# Designing a minibinder for a crAss001_48 related protein

The target is a crAss001_48 related protein from Lactobacillales, possibly a single domain of it.

Target sequence: MKPNEQVIKELIAERDDLQDKLSKLRKFTNSETFYEKVSLSQARGLNMQEKAMDEYITALNIRIGDLTK

Starting binder: SEEDARRKKEDLERLKRQAKIAFKAHQAAKRALAAAGGTDPELQAKVRGFKQIVLDLVYYQLDLIMELADFGDPDFDADAEAAELQRFYNSID

Folding the sequences together gives this model.
């Protein structure tokens, strides 16, 4: 079982990496020409992916908060 | 947390912009269908597909409004946001 300190560091790193990826995805999905660049299925999938990544970040923040009490 | 609430407020504004972009694409597909005589099956499918994407984004906004309401931020008027979203939803055809 990993020490809490190491787990906290790993969760923060994962969250920060995911936030960087989400920021790039948002630039793409929020473009005025987004729907000109991708198929409807890809557009729907990318919007769903954006929502899922945001919820994942929320979950990581909950876990980090709990472990740092 | 207060930082999470701030991020989610920013995300709500981002979702509004995304929904407007998708709505413009939906309206453009409807105009193209009408210009083609109203019966083109590929354009009909585009209209349905864009409508579904707009509806997905309405749902994501509602979910986030409910989450923000649970934070209890006095500067966030959940009822006003829900009313704005309802008006947008009602405009989708």
């Amino acid at each position: 079982m990993k020490p809490n300190e190491q787990v906290i560091k790993e969760l923060i790193a994962e969250r920060d990496d995911l936030q960087d990826k989400l920021s790039k995805l948002r630039k793409f999905t929020n473009s005025e020409t987004f729907y000109e660049k991708v198929s409807l299925s890809q557009a729907r999938g990318l919007n769903m992916q954006e929502k899922a990544m945001d919820e994942y970040i929320t979950a990581l923040n909950i876990r980090i908060g709990d472990l740092t009490k | 947390s207060e930082e999470d609430a701030r991020r989610k407020k920013e995300d709500l504004e981002r979702l509004k912009r995304q929904a407007k972009i998708a709505f413009k694409a939906h309206q453009a597909a409807k105009r193209a269908l009408a210009a083609a005589g109203g019966t083109d099956p590929e354009l009909q499918a585009k209209v349905r597909g864009f409508k579904q994407i707009v509806l997905d984004l309405v749902y994501y906004q509602l979910d986030l409004i409910m989450e923000l309401a649970d934070f209890g931020d006095p500067d966030f008027d959940a009822d006003a946001e829900a009313a704005e979203l309802q008006r947008f939803y009602n405009s989708i055809d």

All structures and effects on binding described here come from computer prediction, not from laboratory measurement.

1. What does Q18K do to the binder? Q18, on its first helix, rests against target N30 and hydrogen-bonds to target E50. The mutant is predicted to bind much more tightly and becomes the baseline. K18 still lies against N30, forms a salt bridge with E50, and hydrogen-bonds to target N47 and the backbone of T29. Lysine's reach and positive charge probably suit this cluster of oxygen atoms.

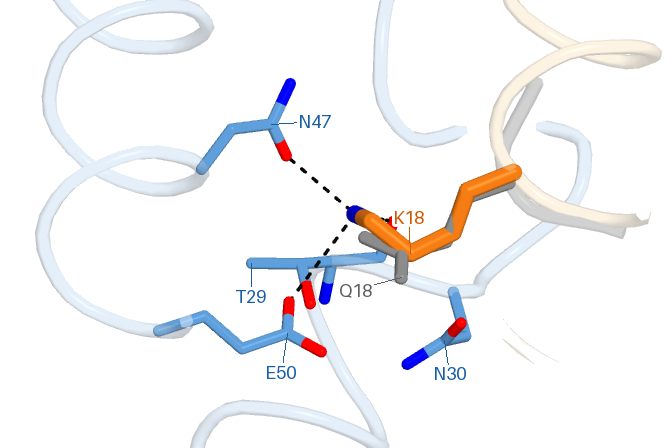
Q18K beside target T29, N30, N47 and E50, with the old side chain gray, the new one orange and target residues blue. Dashes in these pictures mark polar contacts in a single prediction; some don't hold up in repeat predictions, and the text doesn't count them.

2. How does K18N + I53M + Y60D fare? Binder K18 holds that polar cluster, while on the second helix I53 lies against target Y35 and R44, and Y60 against target K51. This design is predicted to bind far more weakly. M53 adds target A43 and D60 pairs with K51, but N18 only grazes its neighbors. Losing the lysine's bonds is a likely cause, though the three effects cannot be separated.

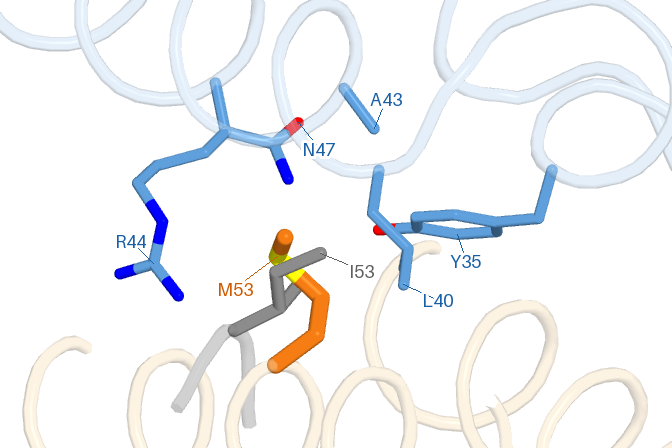
I53M with target Y35, L40, A43, R44 and N47.

3. What about D4L? Binder D4, early in the first helix, only brushes target N61. Predicted binding is about the same, so the baseline stays. L4 finds no lasting contact, suggesting that this position matters little on its own.

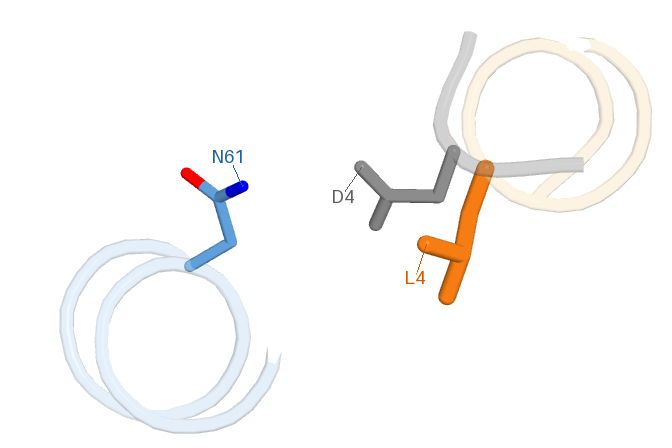
D4L near target N61.

4. What follows from K8A + A22D + I53V + L57E? Binder K8 bonds to target D54 and T58, A22 and I53 lean on target Y35, and L57 lightly touches Y35 and N47. The mutant is predicted to bind much more weakly. The model cannot place it with confidence, so its contacts are unknown. Two acids near an aromatic ring may be costly, as may the missing lysine.

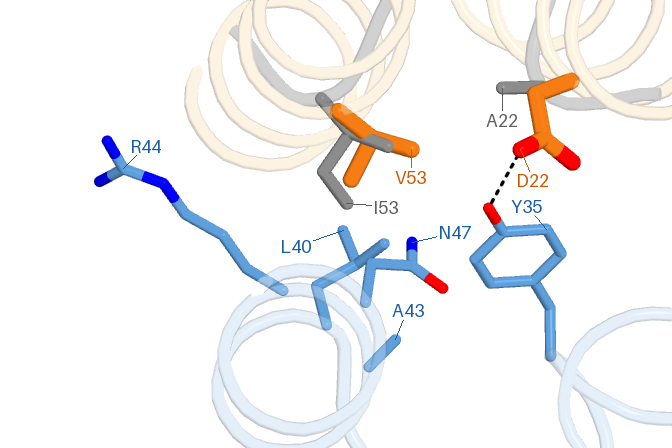
I53V and A22D with target Y35, L40, A43, R44 and N47.

5. What happens with D4L + D11E + I21V + A25Y? Along the binder's first helix, D4 skims target N61, D11 pairs with R26, I21 meets E32 and Y35, and A25 meets Y35. The combination is predicted to bind more tightly and is the new baseline. Y25 covers target Y35 and E36, hydrogen-bonding to E36 and the backbone of E32. E11 keeps its salt bridge and reaches target D54, V21 keeps both neighbors, and L4 grazes target I62. The tyrosine's ring and hydroxyl offer a plausible explanation, but it is never tested alone.

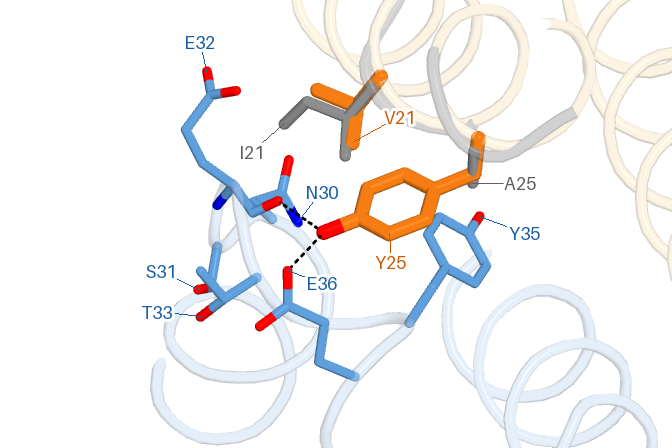
I21V and A25Y with target N30, S31, E32, T33, Y35 and E36.

6. Does G49Q change anything? G49, on the binder's second helix, scarcely meets target L40. The design is predicted to bind about as tightly as the baseline, which stands. Binder Q49 and I53 now both rest on L40, but this extra packing apparently adds little.

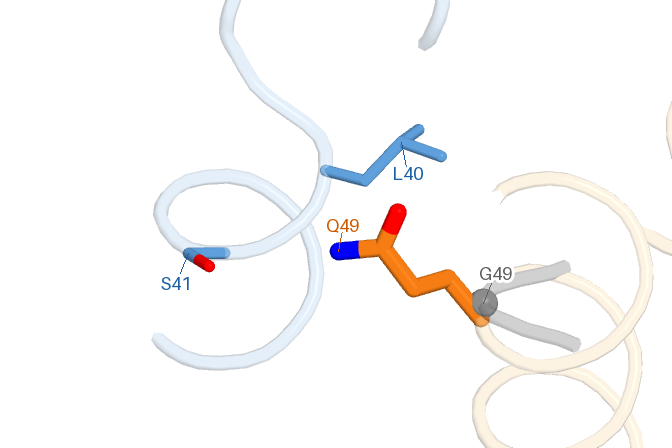
G49Q beside target L40 and S41.

7. How does the binder respond to R14Y? Its R14 lies against target R26 and N30, although R26 shares its charge. The mutant is predicted to bind far more weakly. Y14 retains R26 but loses N30. Arginine's long, flexible side chain may bridge the two in a way a ring cannot, outweighing any repulsion.

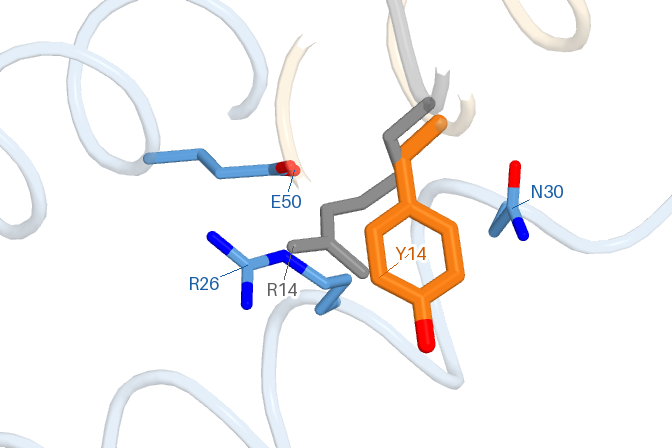
R14Y with target R26, N30 and E50.

8. What is the effect of Y60F? Binder Y60 rests on target K51. Predicted binding is essentially unchanged, and the baseline remains. F60 keeps K51 and also meets target M48, so the hydroxyl seems dispensable.

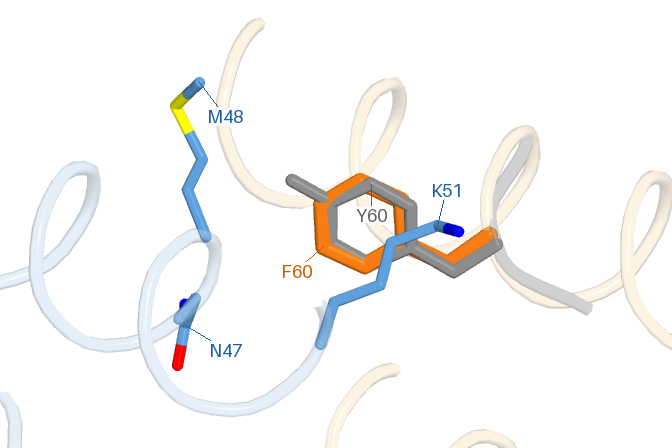
Y60F with target N47, M48 and K51.

9. And F50L? Binder F50 sits on the hydrophobic patch of target Y35 and L40. The mutant is predicted to bind neither more tightly nor more weakly, and is set aside. L50 touches both residues, suggesting that a hydrophobic side chain here need not be aromatic.

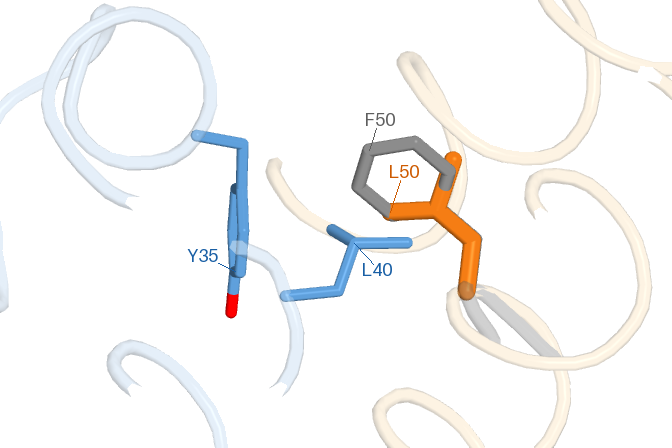
F50L against target Y35 and L40.

10. What comes of reversing a charge with D63K? Binder D63 forms a salt bridge with target K51 but sits near the acidic E55. Predicted binding hardly moves, leaving the baseline in place. K63 pairs with E55 instead, while binder K8 loses target D54 and T58. The gains and losses may cancel.

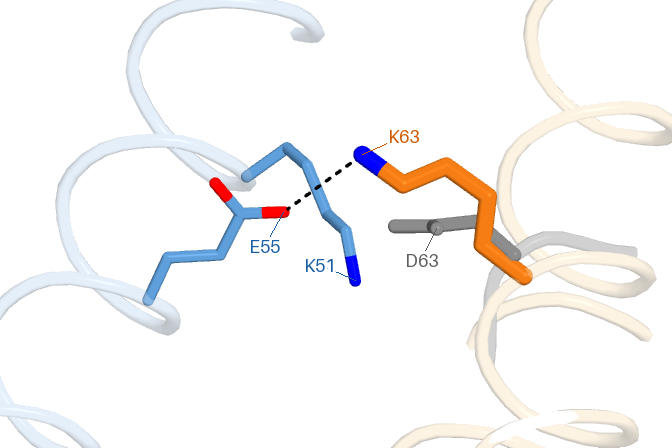
D63K with target K51 and E55.

11. Where does G49Q + L64T + E67Q lead? On the binder's second helix, G49 grazes target L40, L64 has no consistent partner, and E67 grazes target T58. This design is predicted to bind more tightly and takes over as the baseline. Q49 rests on L40, T64 brushes target K51, and Q67 hydrogen-bonds to target E55. Since G49Q alone made little difference, the other two mutations probably contribute, perhaps by replacing an acid near E55 with a hydrogen-bond donor.

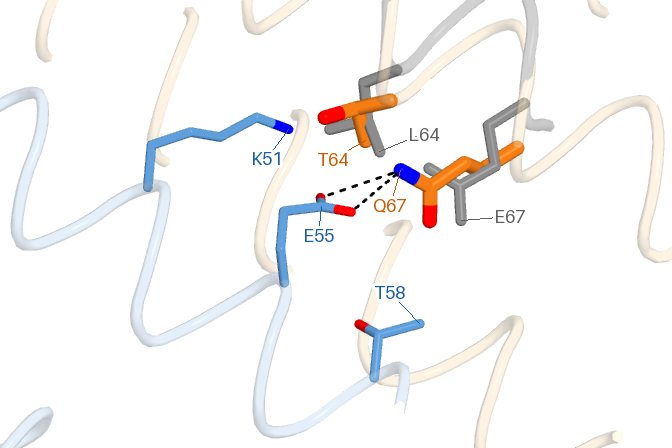
E67Q and L64T with target K51, E55 and T58.

12. What does L4M + R14E + F50Y + F71L bring? In the baseline, binder L4 meets target I62, R14 spans R26 and N30, F50 covers Y35 and L40, and F71 has no lasting contact. The result is predicted to bind more weakly. M4 moves to target N61, Y50 keeps its neighbors, and L71 stays clear. E14 hydrogen-bonds to N30 but leaves R26, and binder E11 swaps R26 for target K51. Disruption around R26 may be responsible, though no mutation is isolated.

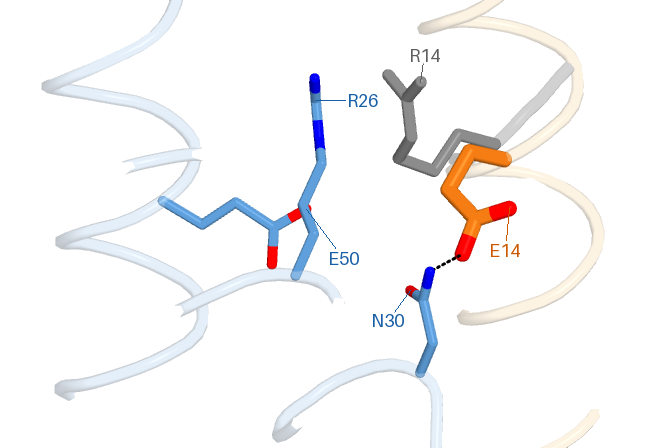
R14E with target R26, N30 and E50.

13. What if the mutation is D63S? Binder D63 leans on target K51 and pairs with its charge, close to target E55. The mutant is predicted to bind much as before, so the baseline holds. S63 makes no steady contact, but binder E11 and T64 now bond to K51, which may compensate.

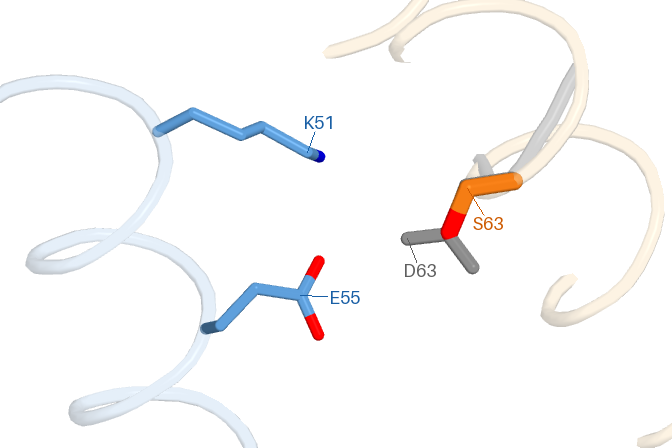
D63S near target K51 and E55.

14. How does R7D + R14K + Y60K turn out? Binder R7 hydrogen-bonds to target Q19, pairs with D54 and lies on I57. Binder R14 spans target R26 and N30, and Y60 rests on K51. The design is predicted to bind much more weakly. D7 loses its hold, and K14 stays near R26's charge without packing there. K60 keeps K51 and bonds to the backbone of target N47, while binder K18 loses N47. Removing both arginines probably hurts, although their shares are unknown.

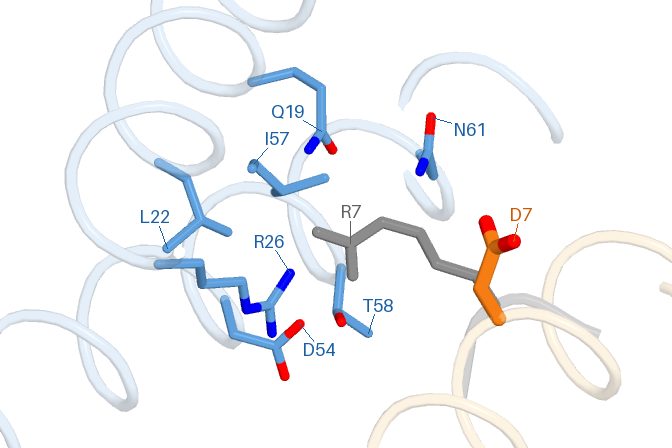
R7D with target Q19, L22, R26, D54, I57, T58 and N61.

15. What results from E11Y + Y25T + D56Q? Binder E11 and D56 form salt bridges with target R26 and R44 respectively, and Y25 engages target E32, Y35 and E36. This set is predicted to bind more weakly. Y11 lies across target E50, K51 and D54, Q56 hydrogen-bonds to N47 and the R44 backbone, and T25 only skims Y35. The new contacts seem not to repay the loss of two salt bridges and the ring at 25.

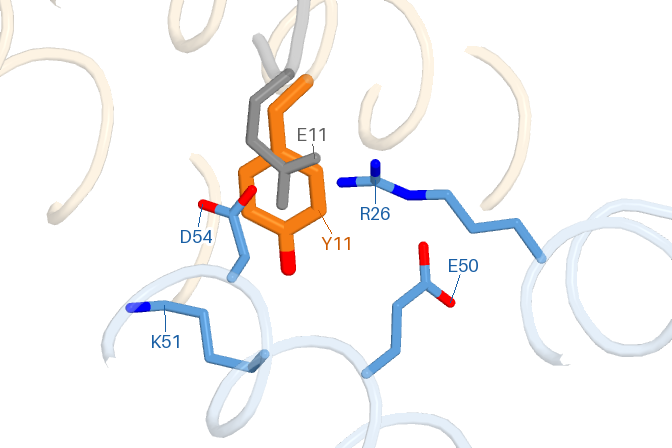
E11Y with target R26, E50, K51 and D54.

16. What does A22V + Q49N + D56I + D63E do? Binder A22 touches target Y35 and Q49 touches L40, while D56 and D63 pair with target R44 and K51. The mutant is predicted to bind more weakly. V22 and N49 keep their neighbors, and N49 adds a hydrogen bond to R44. I56 loses contact, and E63 leaves K51 but remains near target E55. Because position 63 tolerated other changes, the lost salt bridge at 56 is a reasonable, unproven suspect.

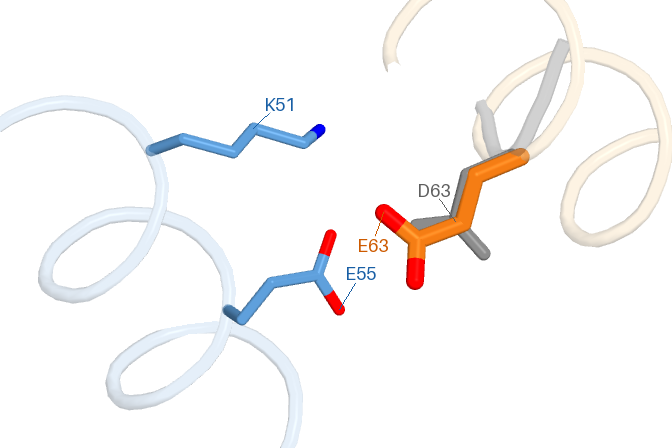
D63E with target K51 and E55.

The best design is the baseline from round 11, carrying D4L + D11E + Q18K + I21V + A25Y + G49Q + L64T + E67Q. It is predicted to bind far more tightly than the starting binder, and its interface is modelled with confidence.

Final binder: SEELARRKKEELERLKRKAKVAFKYHQAAKRALAAAGGTDPELQAKVRQFKQIVLDLVYYQLDTIMQLADFGDPDFDADAEAAELQRFYNSID

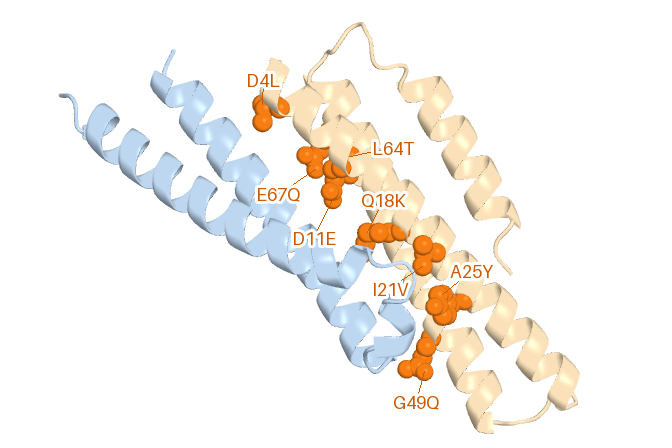
The final complex, with the target pale blue, the binder pale orange and side chains that differ from the start as orange spheres.

What does this target want from a binder? The predictions most clearly favor lysine at binder position 18, reaching target T29, N47 and E50, and arginine at 14, spanning target R26 and N30. With less certainty, they favor R7 and K8 near target D54, acids at 11 and 56 facing target R26 and R44, tyrosine at 25 beside target E32 and E36, and glutamine at 67 next to target E55.

Around target Y35 and L40, the favored designs keep nonpolar side chains at binder positions 21, 22, 50 and 53. Leucine serves as well as phenylalanine at 50, either ring tried suits 60, and positions 4, 49 and 63 tolerate some change. The predictions argue against replacing R14 even though it neighbors a like charge. From combined mutations only, they also caution against shortening K18 or Y25, dropping the salt bridges at 7 and 56, and placing acids beside target Y35.